Researcher: A tryptophan flanked by phenylalanines marks the site on M1-1041, a Paenibacillus protein, and our design against it is a 93-residue minibinder.

The target sequence is: MRKATLMKIKNAEAKLGRKLKKRSHVVMNLKKAIRVTQLGDGFARFTFAAVTIPPNSFRSTTINGNAYNLISGSWIFSGNQQGFLLDNYSAAEDRWFFTAWNPTGTTRTVSYAVIAKRKP

The starting binder is: QRYRDRTGLDESLILPAEEVKTELMLAAAAYELAERLVPFEVEEMAALPRPGDPNVNSFAFRSGDRSLLAQIEAEPAPGGTVRFVLRRLVLVE

In silico complex, binder last:
């Protein structure tokens, strides 16, 4: 790896830097849901308020299920522009992880929902 | 807006382990691999948080209205080295 490449990246990192990295992760639990929809047989969908994603930035989110196991995750980006979901997976029986990327020059939002089943 | 999301890429780079100990050095490796396929004059960059897989690192690079995301995976290699494979490259312009 060339020294010139390393210096170029160092300069680029300094411009966006650690401020953006510190604000990139959010932890929620199911009480933060703005809507709960009962689906029958102990299943429910929990829907969360939109989170903002600044231009050219990432936002990751952990959802803790607590009394619920988390079965699936879904997402909607705002607007008619492309957004990317880089992670959408079960991190534990009762924990879900999302990572969203806004590559555009405008602030976007993403709204998540999880399907959950109450623990025995 | 236009984008190009590429996987199944053939680019890799072998580096001494001491040259890739920091996030900055990982980002530089990702940029060097990505630049082979997409000429890109980086002005800003951001690192993706990685709680799920310690061997996978993703970086977003920006130049004007263009954004380039590069995802690399570290593989073991002989003699105190690490192989980085470019797994995903996304260009948005």
């Amino acid at each position: 790896m060339r020294k010139a490449t390393l210096m170029k990246i160092k300069n680029a990192e300094a411009k966006l830097g650690r401020k953006l990295k510190k604000r990139s992760h959010v932890v929620m639990n199911l009480k933060k849901a703005i809507r709960v929809t009962q689906l029958g047989d102990g299943f429910a969908r929990f829907t969360f308020a939109a989170v903002t994603i600044p231009p050219n930035s990432f936002r990751s989110t952990t959802i803790n299920g607590n009394a619920y196991n988390l079965i699936s995750g879904s997402w909607i980006f705002s607007g008619n522009q492309q957004g990317f979901l880089l992670d959408n997976y079960s991190a534990a029986e009762d924990r879900w992880f999302f990572t969203a990327w806004n590559p555009t020059g405008t602030t976007r939002t993403v709204s998540y929902a999880v399907i959950a089943k109450r623990k025995p | 807006q236009r984008y190009r999301d590429r996987t199944g890429l053939d680019e890799s780079l072998i580096l001494p382990a001491e040259e890739v100990k920091t996030e900055l050095m990982l980002a530089a490796a990702a940029y060097e691999l990505a630049e082979r396929l997409v000429p890109f004059e980086v002005e800003e960059m951001a690192a993706l948080p990685r709680p799920g897989d310690p061997n996978v690192n993703s970086f977003a690079f920006r130049s004007g209205d263009r954004s380039l995301l590069a995802q690399i995976e570290a593989e073991p290699a002989p003699g105190g080295t690490v192989r980085f494979v470019l797994r995903r490259l996304v260009l948005v312009e």

How do they meet?

Modeller: Every structure and binding effect here is computed, not measured, and may be mistaken. The binder's sheet covers the target's Trp101, Phe58 and Phe84, while its helix lies against the target's N-terminal helix. Each variant is compared with the reference, the best design so far.

Researcher: What comes of swapping leucine 15 to phenylalanine, arginine 88 to isoleucine and valine 92 to isoleucine?

Modeller: A far poorer predicted binder. In the reference, these strand residues all reach the target: Leu15 meets its Met1, Arg88 grazes its Phe84 and Leu86, and Val92 covers its Phe84, Trp101 and Pro103. The variant cannot be placed reliably, so contacts don't reveal which swap hurts.

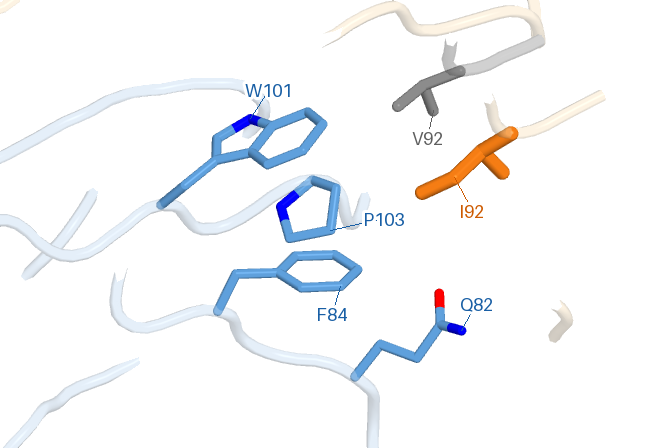
Valine 92 to isoleucine near Phe84, Trp101 and Pro103, with the old side chain gray, the new one orange and target residues blue. Only one of the repeated predictions is pictured each time, with dashes for its possible hydrogen bonds; the text follows the consensus of the predictions, so the two can differ.

Researcher: And serine 67 to alanine, in the fifth strand?

Modeller: Predicted binding is about the same. Alanine stays against target Trp101 but gives up serine's contact and hydrogen bond with target Pro103, which suggests that bond is dispensable here.

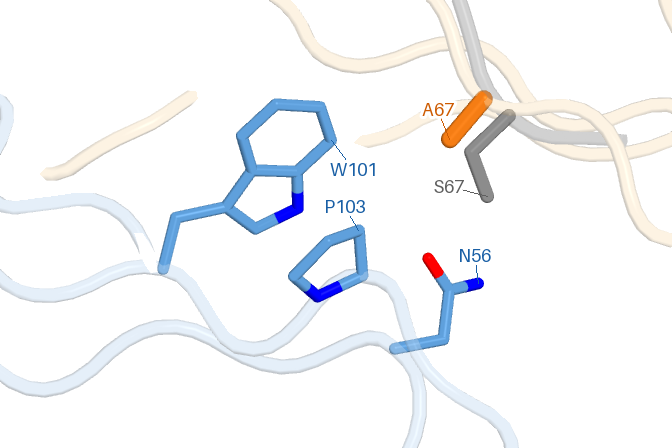
Serine 67 to alanine beside target Trp101 and Pro103.

Researcher: What about glutamine 1 to lysine with alanine 60 to isoleucine?

Modeller: Neither a better nor a poorer predicted binder. Lys1 makes a backbone hydrogen bond to target Gln82, which glutamine only brushes. In the fourth strand, Ile60 keeps alanine's contact with target Trp101 but loses target Phe58. The starting design remains the reference.

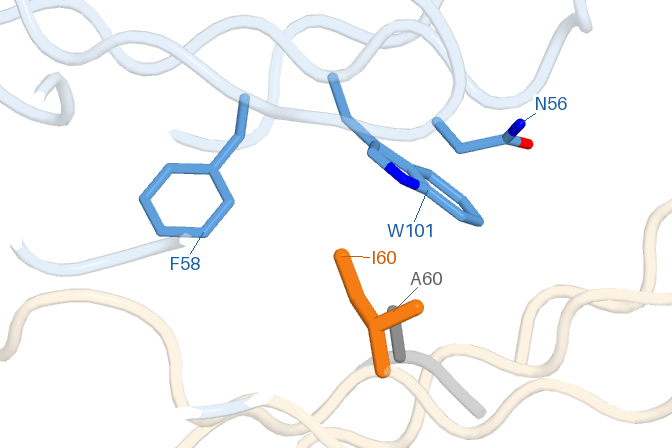
Alanine 60 to isoleucine near target Phe58 and Trp101.

Researcher: How does leucine 48 to glutamine fare, in the third strand?

Modeller: It is a far better predicted binder and becomes the reference. Leucine lies against target Phe58, Leu86 and Thr99; glutamine keeps the Phe58 contact and hydrogen-bonds to target Ser60. Its amide probably suits this polar rim of the hydrophobic patch. The binder also shifts, bringing its Leu15 onto target Leu6 and Ile9 and separating its Glu23 from the like-charged target Glu13, which may contribute.

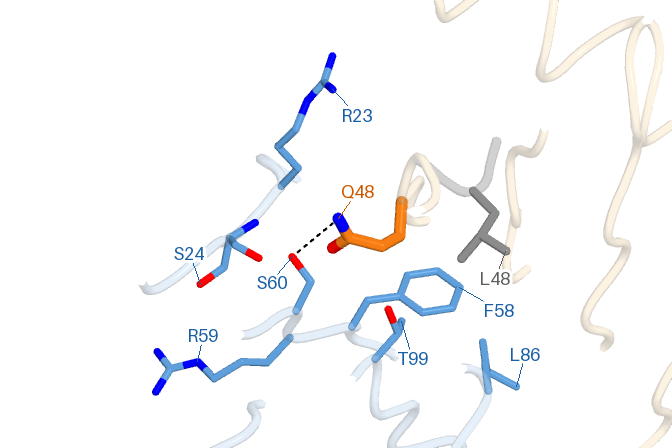
Leucine 48 to glutamine among target Phe58, Ser60, Leu86 and Thr99.

Researcher: Take glycine 52 to asparagine with leucine 68 to serine.

Modeller: That pair gives a much poorer predicted binder. In its loop, Asn52 gains a hydrogen bond to target Tyr89, which glycine hardly reaches, while strand position 68 only skims target Trp101 either way. Elsewhere, binder Val42 loses target Leu16 and Lys19. The local contacts don't explain the drop; the binder's own fold may be affected.

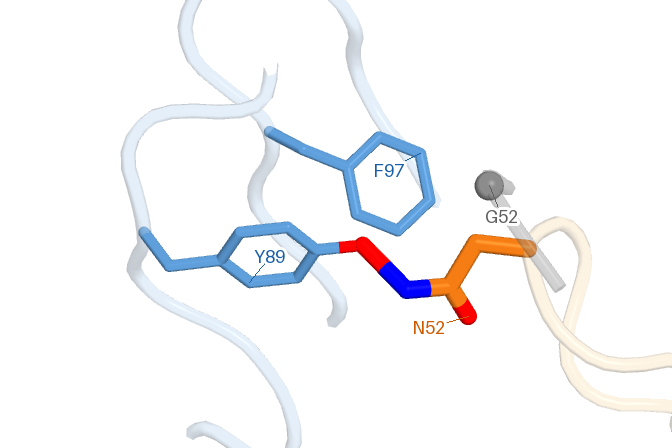
Glycine 52 to asparagine beside target Tyr89 and Phe97.

Researcher: What of glutamate 23 to aspartate with valine 90 to isoleucine?

Modeller: This is a better predicted binder, and both swaps carry forward. On the helix, the shorter Asp23 retains the salt bridge to target Arg23 but leaves target Leu20. In the sixth strand, Ile90 meets target Phe84 and Trp101 as valine does. Its extra carbon may fit those rings more snugly, though neither swap is tested alone.

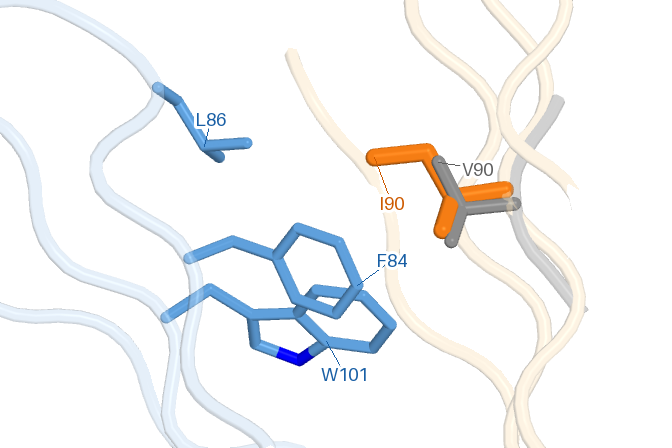
Valine 90 to isoleucine near target Phe84, Leu86 and Trp101.

Researcher: And glutamine 48 to phenylalanine?

Modeller: The predicted binder is far poorer. The ring touches target Phe58, Ser60 and Thr99, but cannot make the hydrogen bonds glutamine now forms with target Ser60 and the Ser24 backbone. With leucine also trailing glutamine, hydrogen bonding seems to matter more here than hydrophobic bulk.

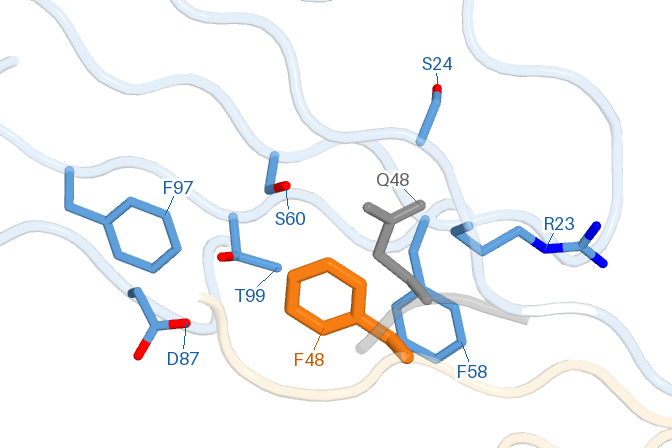
Glutamine 48 to phenylalanine among target Ser24, Phe58 and Ser60.

Researcher: What does proline 51 to alanine do?

Modeller: It makes a much poorer predicted binder. Proline nestles against target His25, Ser60 and Phe97, its backbone hydrogen-bonded to target Tyr89. Alanine keeps only Phe97, and binder Gln48 and Arg50 lose their bonds to target Ser60 and Asp87. Proline's rigid ring plausibly holds this loop in position for its neighbours.

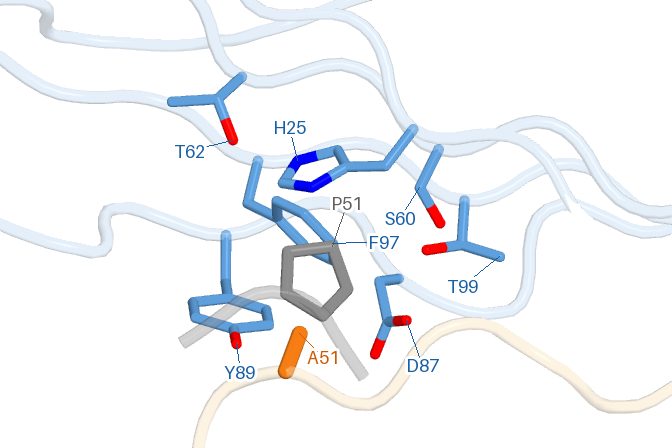
Proline 51 to alanine near target His25, Ser60, Tyr89 and Phe97.

Researcher: How about valine 42 to leucine with arginine 50 to asparagine, both in loops?

Modeller: A poorer predicted binder results. Val42 touches target Leu16 and bonds through its backbone to target Lys19, whereas leucine finds no lasting partner. Arg50 lies along target Tyr89 and pairs with target Asp87; the short, neutral asparagine does neither. Either loss could be responsible.

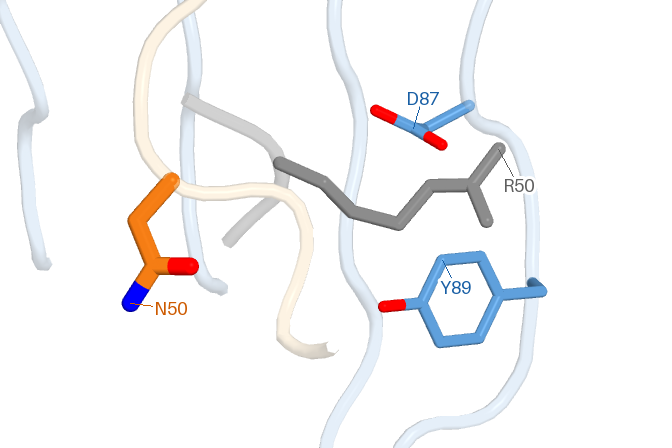
Arginine 50 to asparagine beside target Asp87 and Tyr89.

Researcher: Consider alanine 29 to isoleucine with leucine 68 to lysine.

Modeller: That variant is a far poorer predicted binder. On the helix, Ile29 makes fuller contact with target Ile9, while Lys68 loses leucine's faint touch on target Trp101. Farther off, binder Gln48 and Pro51 lose their hydrogen bonds to target Ser60 and Tyr89. Both variants replacing Leu68 fare badly, hinting at a structural role, but each carries another swap.

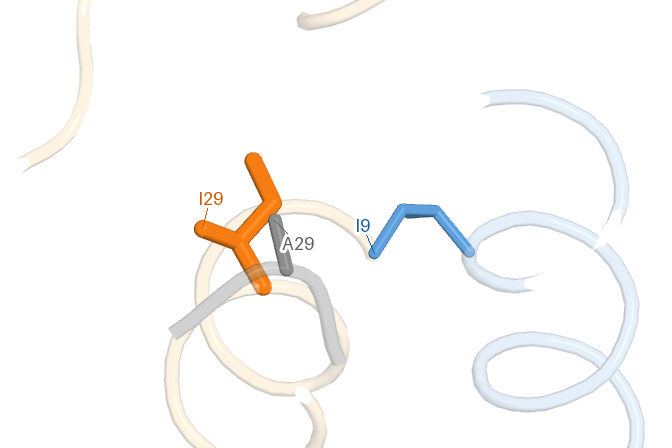
Alanine 29 to isoleucine next to target Ile9.

Researcher: And phenylalanine 59 to isoleucine, in the fourth strand?

Modeller: It is a comparable predicted binder, so the reference stands. The ring only grazes target Phe58 and isoleucine has no consistent target contact, so little seems at stake.

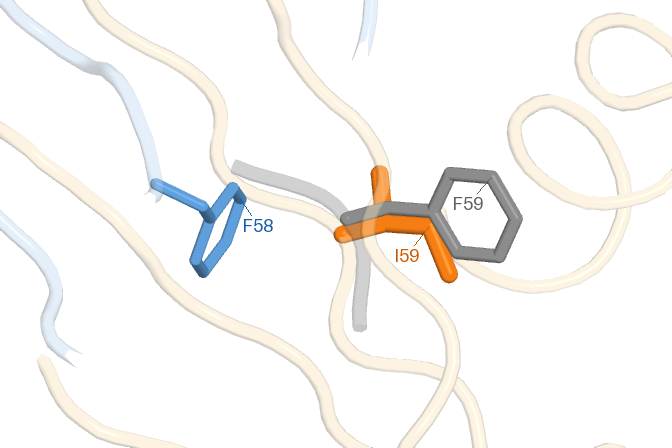
Phenylalanine 59 to isoleucine near target Phe58.

Researcher: What follows from glutamate 44 to aspartate, phenylalanine 59 to tyrosine and arginine 88 to phenylalanine?

Modeller: Together they yield a far poorer predicted binder. In the reference, Glu44 on the third strand forms a salt bridge with target Lys21, while Phe59 and Arg88 scarcely reach the target. A shorter acid might strain that bridge, but with no dependable model of this complex, the cause stays open.

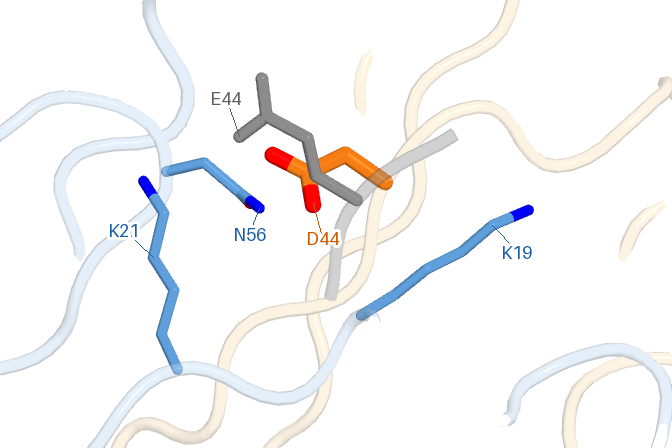
Glutamate 44 to aspartate, laid onto the reference's pose, near target Lys19 and Lys21.

Researcher: And glutamate 44 to isoleucine with arginine 50 to lysine?

Modeller: Again the predicted binder is much poorer. Ile44 trades the salt bridge with target Lys21 for hydrophobic contact with target Leu16. Lys50 still pairs with target Asp87 but lacks arginine's flat end and its contact with target Tyr89. The binder also shifts, taking its Leu15 off target Leu6 and Ile9. The blame cannot be divided between the swaps.

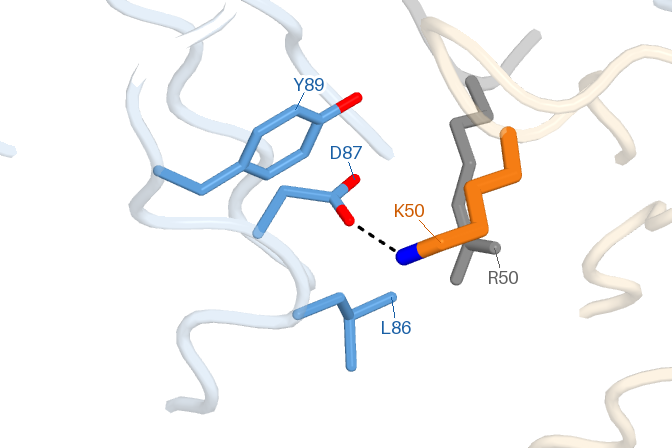
Arginine 50 to lysine near target Asp87 and Tyr89.

Researcher: What about alanine 29 to valine, methionine 45 to valine and serine 58 to tyrosine?

Modeller: They make a better predicted binder, which becomes the reference. Val29 settles against target Ile9, which alanine hardly reaches. Val45 gives up target Leu16 but keeps the backbone pairing with target Lys19 and Lys21, and valine generally suits strands. Where Ser58 meets only target Phe58, tyrosine also spans target Leu86, Asp87 and Thr99 and hydrogen-bonds to that aspartate. This added coverage is a plausible cause, though no swap is isolated.

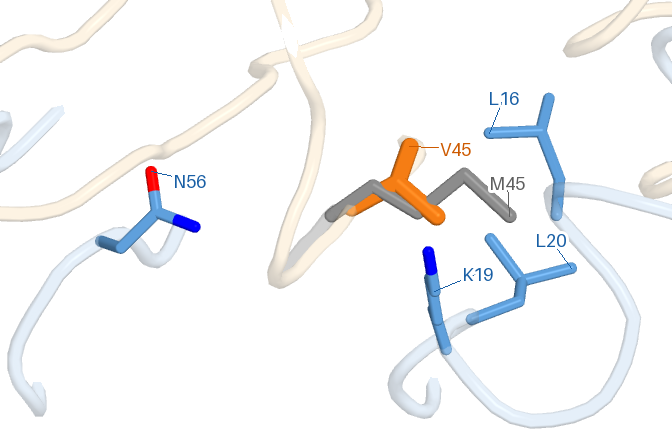
Methionine 45 to valine beside target Leu16, Lys19 and Leu20.

Researcher: How does valine 92 to phenylalanine compare?

Modeller: As a predicted binder it is roughly level, so valine stays. The ring keeps target Pro103 but exchanges target Phe84 and Trp101 for Gln82 and Thr104, apparently an even trade.

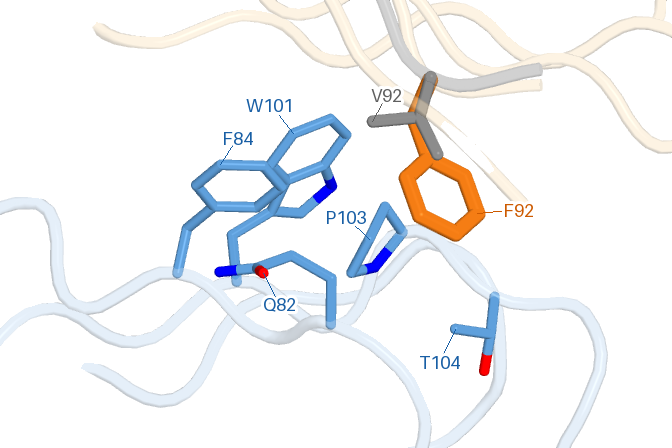
Valine 92 to phenylalanine among target Gln82, Phe84, Trp101, Pro103 and Thr104.

Researcher: Take glutamate 19 to valine, methionine 25 to asparagine and arginine 62 to asparagine.

Modeller: That is a poorer predicted binder. Val19, in a loop, loses the salt bridge to target Lys10. On the helix, Asn25 hydrogen-bonds to target Glu13 but gives up methionine's contact with target Ile9 and Lys10. Position 62 meets target Asn56 either way. A looser hold on the target's helix may explain the result.

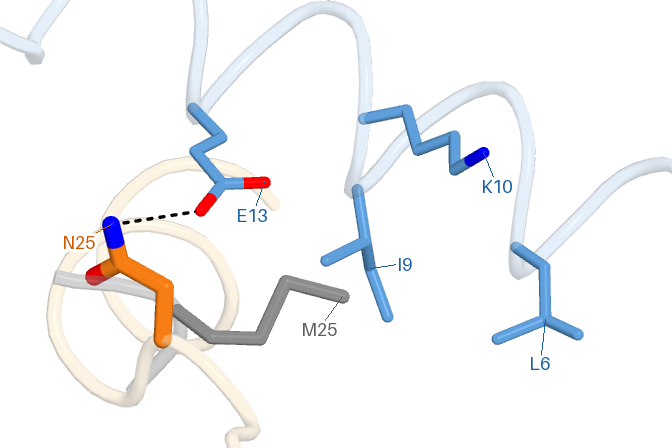
Methionine 25 to asparagine near target Ile9, Lys10 and Glu13.

Researcher: And proline 16 to valine, in the second strand?

Modeller: Predicted binding is essentially unchanged, and proline stays. Neither residue keeps in contact with the target. Binder Glu32 loses its salt bridge to target Lys8 without evident cost.

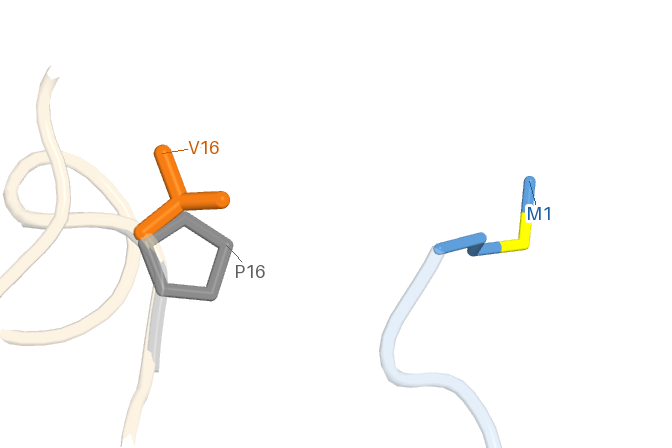
Proline 16 to valine, shown with target Met1.

Researcher: Which design is best overall?

Modeller: The one carrying glutamate 23 to aspartate, alanine 29 to valine, methionine 45 to valine, leucine 48 to glutamine, serine 58 to tyrosine and valine 90 to isoleucine. It is a far better predicted binder than the start, with a confidently modelled interface.

Its sequence is: QRYRDRTGLDESLILPAEEVKTDLMLAAVAYELAERLVPFEVEEVAAQPRPGDPNVNYFAFRSGDRSLLAQIEAEPAPGGTVRFVLRRLILVE

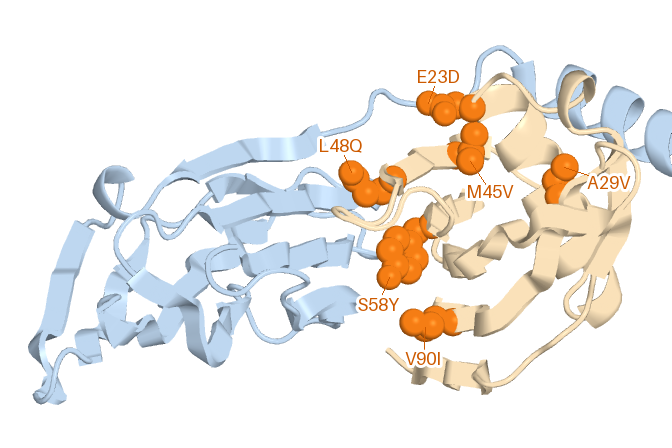
The final complex, with the target pale blue, the binder pale orange and side chains that differ from the start as orange spheres.

Researcher: So what does this target want from a binder?

Modeller: The predictions favor a hydrophobic centre with well-placed polar groups at its rim. Binder Ala60, Leu69, Ile90 and Val92 cover the target's Phe58, Phe84 and Trp101, with no evident gain from extra bulk at 60 or 92. Single swaps give the clearest support to a hydrogen-bonding glutamine at 48, facing target Ser60, and a proline at 51.

Grouped swaps suggest tyrosine at 58 and arginine at 50 for target Asp87, and glutamates at 19 and 44 for target Lys10 and Lys21. In the model, binder Asp23 pairs with target Arg23, hydrophobic side chains at 15, 25 and 29 surround target Ile9, and the backbone at 45 bonds to target Lys19 and Lys21.

The predictions argue against leucine or phenylalanine at binder position 48 and alanine at 51 and, less certainly, against breaking the salt bridges at 19, 44 and 50, putting polar residues at 68, or making 88 hydrophobic.